Engineer: The target is a halobacterial output domain-containing protein.

Target sequence: MNSQELASPTLTVVELIAEKEKVDPVELQPPLHSVVDTEALDRMIESMSGDGRVEFQYCDYQVTVFGSGEVKIARITNNQSSSLVG

Starting minibinder: PPPLSPEELREIVYRFAKKAFERYKEEGERRAVEAFLREGREVVEEYVDEATVESMLEYGVLLLRETARSKLN

Here is the predicted structure of the unmutated complex.
Amino acid sequence: MNSQELASPTLTVVELIAEKEKVDPVELQPPLHSVVDTEALDRMIESMSGDGRVEFQYCDYQVTVFGSGEVKIARITNNQSSSLVG
Amino acid sequence: PPPLSPEELREIVYRFAKKAFERYKEEGERRAVEAFLREGREVVEEYVDEATVESMLEYGVLLLRETARSKLN
Repeated sequence: MNSQELASPTLTVVELIAEKEKVDPVELQPPLHSVVDTEALDRMIESMSGDGRVEFQYCDYQVTVFGSGEVKIARITNNQSSSLVG
Repeated sequence: PPPLSPEELREIVYRFAKKAFERYKEEGERRAVEAFLREGREVVEEYVDEATVESMLEYGVLLLRETARSKLN
């Protein structure tokens, strides 16, 4: 079943961002639960099938979690600014 | 007391998660997590600041849940 094979999205998010930030996951701040309800996120992803996705921002990363269990992160920078003057 | 290294913090988290997993088998996930949070905090709160306590306990809870799902299924 997909729920048995789906790795925890919240654990994946923390580990990926900690790796990018070059810190140990036990030291990554702020904790993810201060930004989103981690239980609710995991349950939402587990209940999804097909092409669903959830997007949010955490630690200056844009995080995308897919119903498949895949997690993508991209650092948010002002170089991507979509509407500067003019 | 002297501060704990990240490796020492993870060892503590692993030890208490293993203990909490035994509770998981008897009382279910929620009670195991609650016990882990209470006991883990008591051990580490004198060595690290509050933000670090919350981050490491969150990581331990995530690991406990992943381990339980892998081993019970």

Analyst: All structures and shifts in binding here come from a model's prediction for each mutant, and none is measured.

Engineer: The binder's Asp49 sits in a loop and grazes the target's Gln29. Is it correct to say that the D49G mutant outperforms the starting design, our baseline?

Analyst: No, it is predicted to bind far worse, and the model cannot place it reliably. So faint a contact hardly explains that. Asp49 may cap the start of helix 3, and flexible glycine would remove that support.

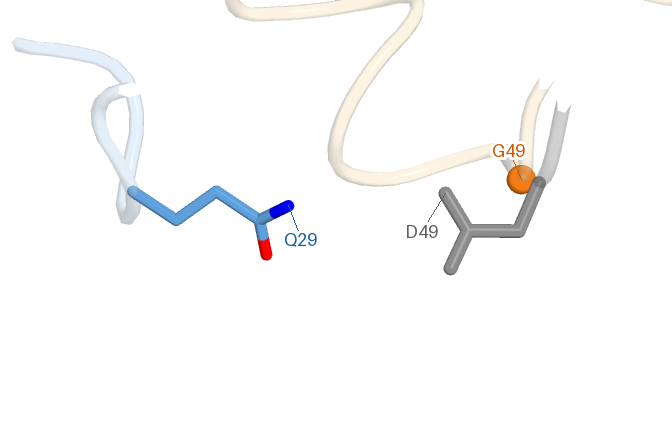
D49G beside the target's Gln29, with the old side chain in gray, the new one in orange and target residues in blue. These views use one predicted model apiece and draw its polar contacts as dashes; some don't hold up in repeat predictions, and the text doesn't count them.

Engineer: Pro6, in the binder's helix 1, rests against the target's Asp24 and Glu27. Evaluate P6R against the baseline.

Analyst: It probably underperforms. Arg6 keeps only the Glu27 contact and forms no salt bridge with either acid. Compact proline may fit this spot better than a long, mobile side chain, even one of complementary charge.

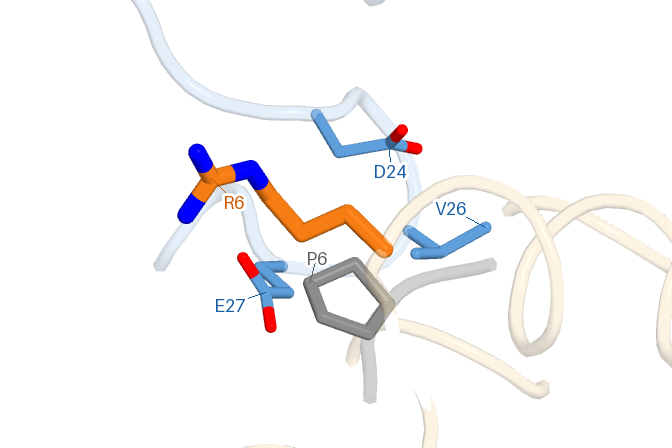
P6R with the target's Asp24, Val26 and Glu27.

Engineer: Tyr59 in helix 3 lies against the target's Leu11, Pro25 and Val26, and hydrogen bonds to Glu15. Does Y59F weaken binding?

Analyst: No, predicted binding looks about the same, and the baseline keeps tyrosine. Phe59 loses the hydrogen bond but retains the nonpolar contacts, suggesting that the ring matters more than its hydroxyl.

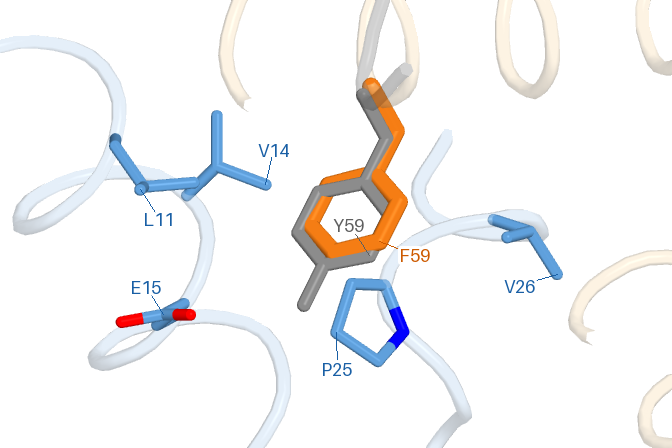
Y59F among the target's Leu11, Val14, Glu15, Pro25 and Val26.

Engineer: Glu54 in helix 3 only brushes the target's Pro31 and His33. Does E54L tend to improve or spoil binding?

Analyst: It spoils predicted binding badly, leaving no dependable arrangement of the complex. The contacts don't account for this. Perhaps the position needs a polar side chain that is comfortable in water.

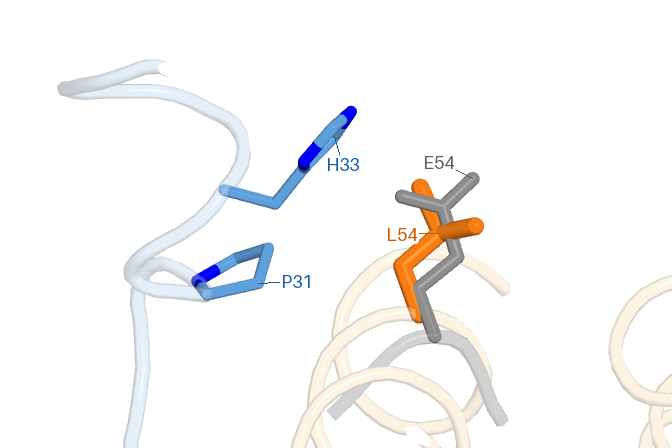
E54L near the target's Pro31 and His33.

Engineer: Ser55 in helix 3 hydrogen bonds to the backbone of the target's Leu28. Is it correct to say that S55G beats the baseline?

Analyst: No, it is expected to fall far behind, and its position on the target becomes uncertain. Glycine has no hydroxyl to offer the target's loop and tends to loosen helices. Either could contribute.

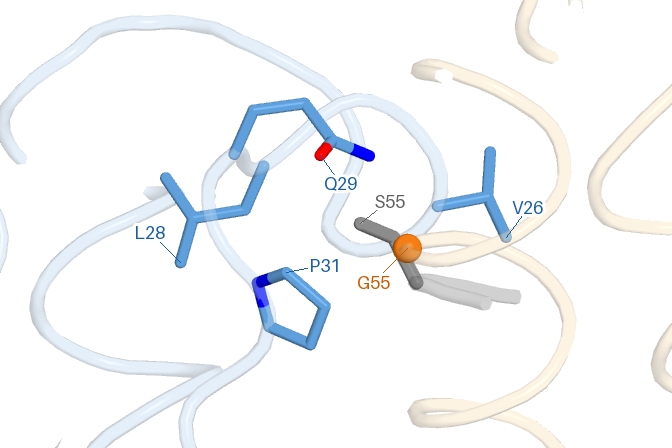
S55G with the target's Val26, Leu28, Gln29 and Pro31.

Engineer: Met56 in helix 3 leans on the target's Val26, and their backbones share a hydrogen bond. How does M56I compare with the baseline?

Analyst: It probably binds less well, and the model settles on no trustworthy placement. Isoleucine is also hydrophobic, but it branches next to the backbone, which may hinder the close approach to Val26.

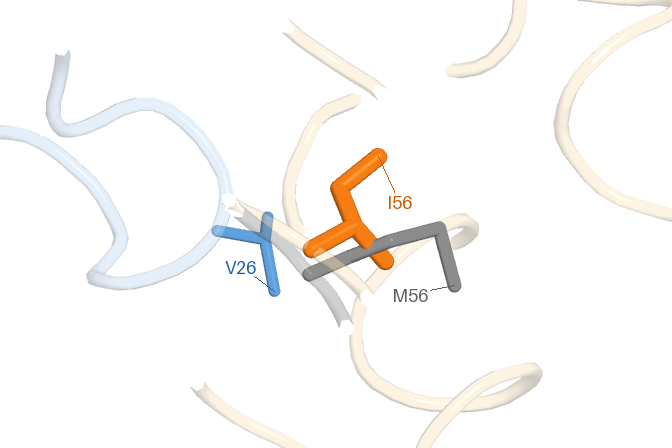
M56I beside the target's Val26.

Engineer: Ser70, near the end of helix 3, has no consistent contact with the target. Does S70V weaken binding?

Analyst: No, it strengthens predicted binding, so S70V joins the baseline. Val70 makes no lasting contact either, so the interface doesn't explain the gain. An effect on the binder's own packing is possible.

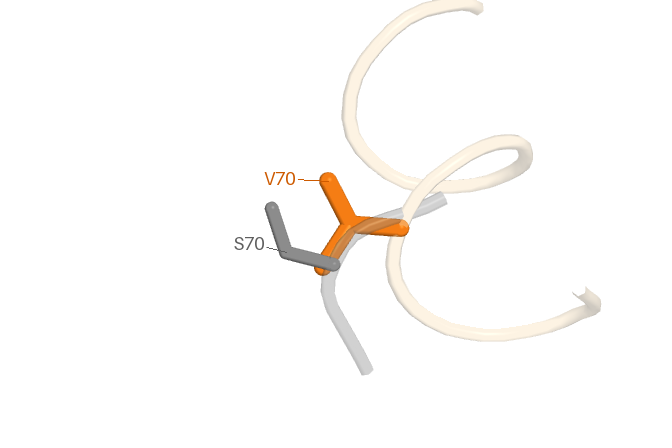
S70V, with no target residue near enough to be drawn.

Engineer: Thr52, early in helix 3, hydrogen bonds to the target's Gln29. Does T52R tend to help or harm binding?

Analyst: It harms it in the prediction. Arg52 touches Gln29 without the hydrogen bond. The binder's Pro6, Leu9 and Ala51 also lose contact with the target's Asp24, Val26 and Gln29, respectively, suggesting that the longer side chain shifts how the binder sits along this loop.

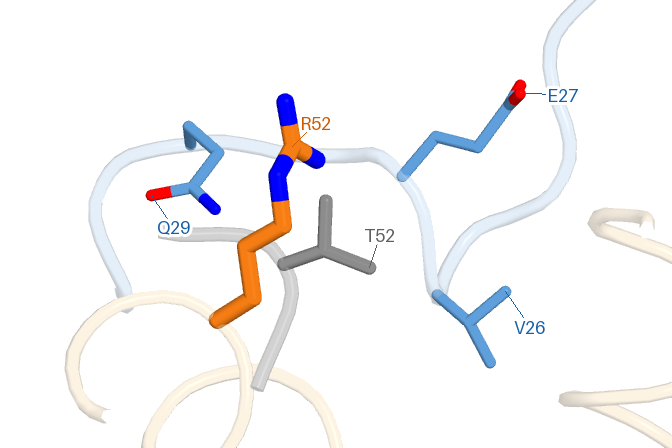
T52R with the target's Val26, Glu27 and Gln29.

Engineer: The binder's Glu29, in helix 2, lies close to the target's Glu39, which is also negative. Is it correct to say that E29K outperforms the baseline?

Analyst: Yes, it is predicted to bind better, and the baseline becomes E29K/S70V. Lys29 only just reaches Glu39 in this model, so the gain may owe more to relieving repulsion than to forming a close ion pair.

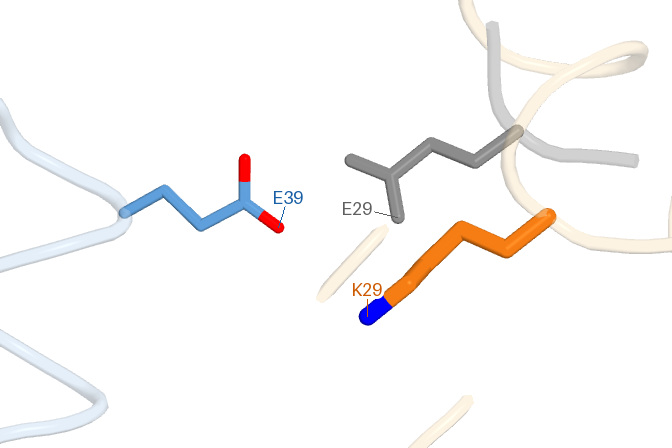
E29K near the target's Glu39.

Engineer: In this baseline, the binder's loop residue Asp49 has no persistent target contact. Evaluate D49S.

Analyst: It probably underperforms. Ser49 skims the target's Gln29, which doesn't explain the loss. With both glycine and serine falling short, aspartate plausibly does a better job of shaping the turn into helix 3.

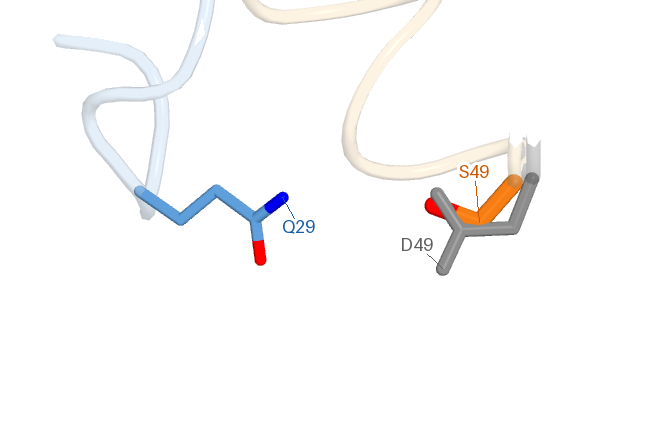
D49S beside the target's Gln29.

Engineer: The binder's Thr52 still hydrogen bonds to the target's Gln29. Does T52R weaken binding with E29K in place?

Analyst: Yes, predicted binding drops again. Arg52 touches Gln29 and now forms a salt bridge with the target's Glu27, but the Gln29 hydrogen bond goes, as does the backbone bond between the binder's Met56 and the target's Val26. The new ion pair apparently cannot repay the disturbed fit.

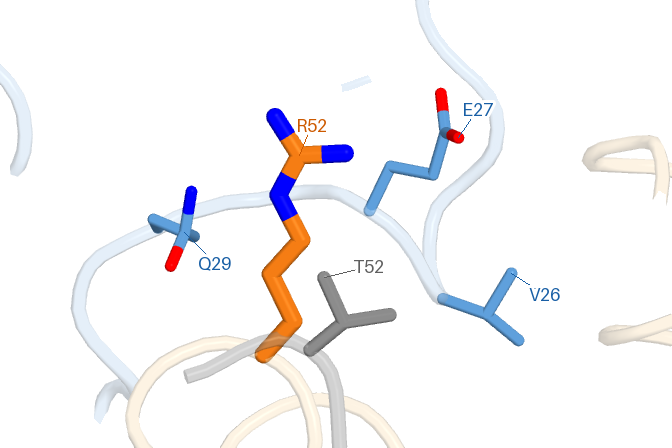
T52R alongside the target's Val26, Glu27 and Gln29.

Engineer: Glu58 in helix 3 sits against the target's Pro31 and Leu32. It hydrogen bonds to the backbone of Leu32 and His33, and to the His33 side chain. Does E58V tend to improve or spoil binding?

Analyst: It spoils modelled binding severely, and no reliable complex emerges. A carboxylate is well suited to accepting hydrogen bonds from backbone amides. Short, nonpolar valine cannot do that, so the binder likely loses an anchor.

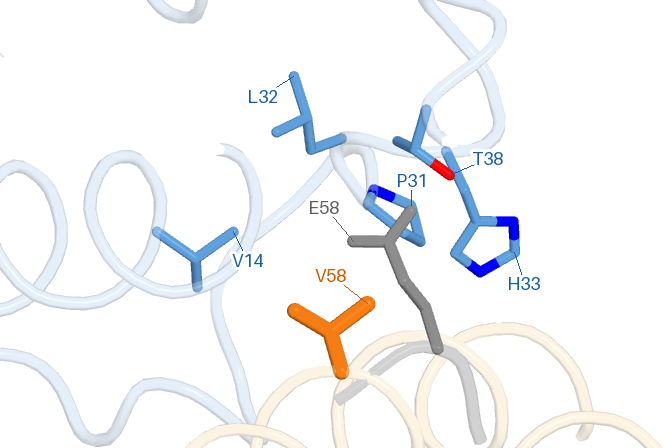
E58V among the target's Val14, Pro31, Leu32, His33 and Thr38.

Engineer: Leu63 in helix 3 presses against the target's Leu11. Is it correct to say that L63V does better than the baseline?

Analyst: No, it is predicted to do far worse. Val63 scarcely reaches Leu11. Being hydrophobic seems insufficient without leucine's length, and valine is also less at home in a helix.

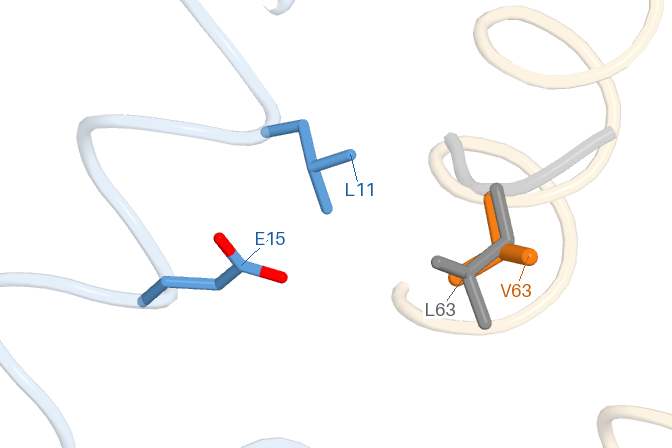
L63V with the target's Leu11 and Glu15.

Engineer: The binder's Met56 still has its side-chain contact and backbone hydrogen bond with the target's Val26. How does M56W compare with the baseline?

Analyst: It probably outperforms it, and the baseline becomes E29K/M56W/S70V. Trp56 keeps both interactions and gains no new partner, so the reason is uncertain. Its broad ring may cover Val26 more fully, without the branching beside the backbone that isoleucine brings.

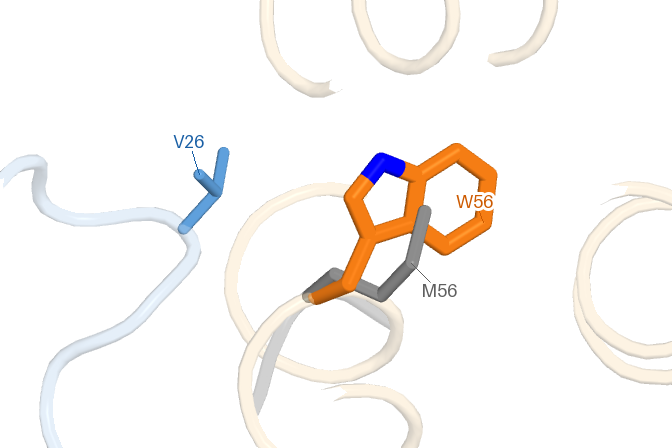
M56W beside the target's Val26.

Engineer: The binder's Tyr59 still contacts the target's Leu11, Pro25 and Val26 and hydrogen bonds to Glu15. Does Y59Q weaken binding?

Analyst: Yes, predicted binding falls sharply, and the model is unsure where the binder sits. Glutamine can form hydrogen bonds but has no broad nonpolar face. Since phenylalanine is tolerated, the aromatic ring is probably what this patch needs.

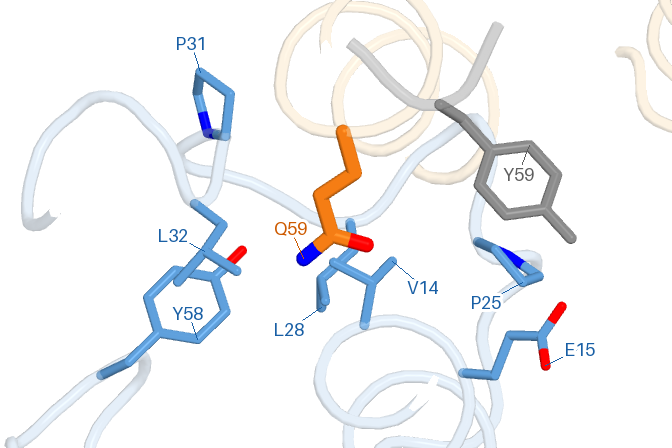
Y59Q laid onto the earlier design's pose, with the target's Val14, Glu15, Pro25, Leu28, Pro31, Leu32 and Tyr58.

Engineer: Arg10 in helix 1 lies against the target's Asp24 and forms a salt bridge with it. Does R10V tend to help or harm binding?

Analyst: It is expected to harm it greatly. Val10 touches the target's Asp24 and Val26, but the salt bridge is gone. The binder's Ser55 also loses the target's Glu27, and Trp56 loses its backbone bond to Val26. The charge pair may help hold this target loop against helix 3.

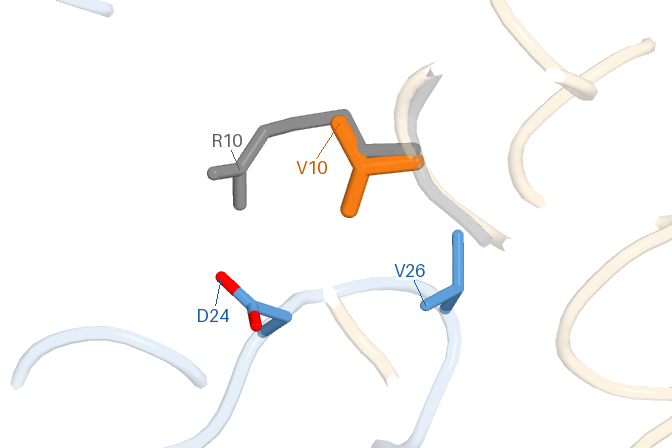
R10V with the target's Asp24 and Val26.

Engineer: In this baseline, the binder's Ser55 touches the target's Glu27 as well as bonding to the Leu28 backbone. Is it correct to say that S55G comes out ahead here?

Analyst: No, predicted binding is again far worse, with no convincing placement. The gains elsewhere apparently cannot compensate for losing serine's hold on the loop or for a more flexible helix.

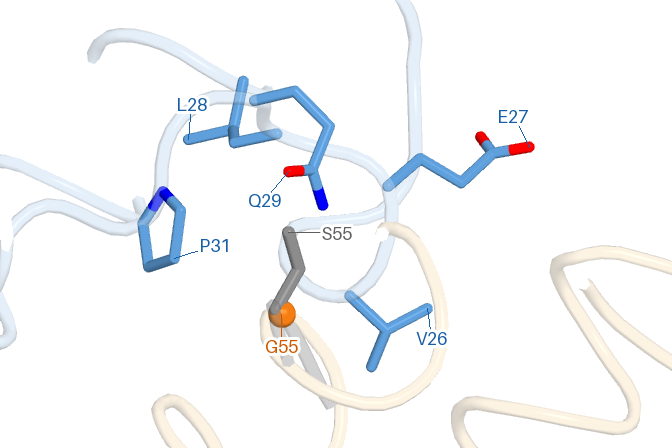
S55G with the target's Val26, Glu27, Leu28, Gln29 and Pro31.

Engineer: Which design is best overall?

Analyst: E29K/M56W/S70V, which is predicted to bind far better than the start and has a confidently modelled interface.

Final sequence: PPPLSPEELREIVYRFAKKAFERYKEEGKRRAVEAFLREGREVVEEYVDEATVESWLEYGVLLLRETARVKLN

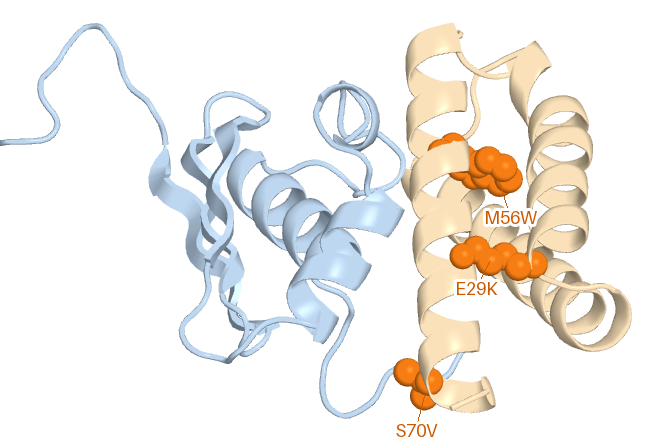
The final complex, with the target in pale blue, the binder in pale orange and the side chains that differ from the start as orange spheres.

Engineer: What does this target want from a binder?

Analyst: The predictions favor an interface carried mainly by helix 3. Its nonpolar center wants an aromatic ring at 59 and leucine's reach at 63, both meeting the target's Leu11, with tryptophan at 56 over the target's Val26. Alongside these, Thr52, Ser55 and Glu58 supply hydrogen bonds to the target's stretch from Leu28 to His33. The binder's Leu62, Arg65, Glu66 and Arg69 extend the modelled interface, though no mutant tests them.

Positive charge is favored in particular places: arginine at 10 for the target's Asp24, and lysine at 29, which in the final model forms a salt bridge with the target's Glu39 despite nearby Arg43. The predictions also prefer the binder's Asp49, Glu54 and Val70, although these have little or no target contact.

They disfavor glycine at 49 or 55, serine at 49, leucine at 54, isoleucine at 56, glutamine at 59, and valine at 10, 58 or 63. They also argue against arginine at 6 or 52, where a compact fit seems to matter more than matching the target's negative charge.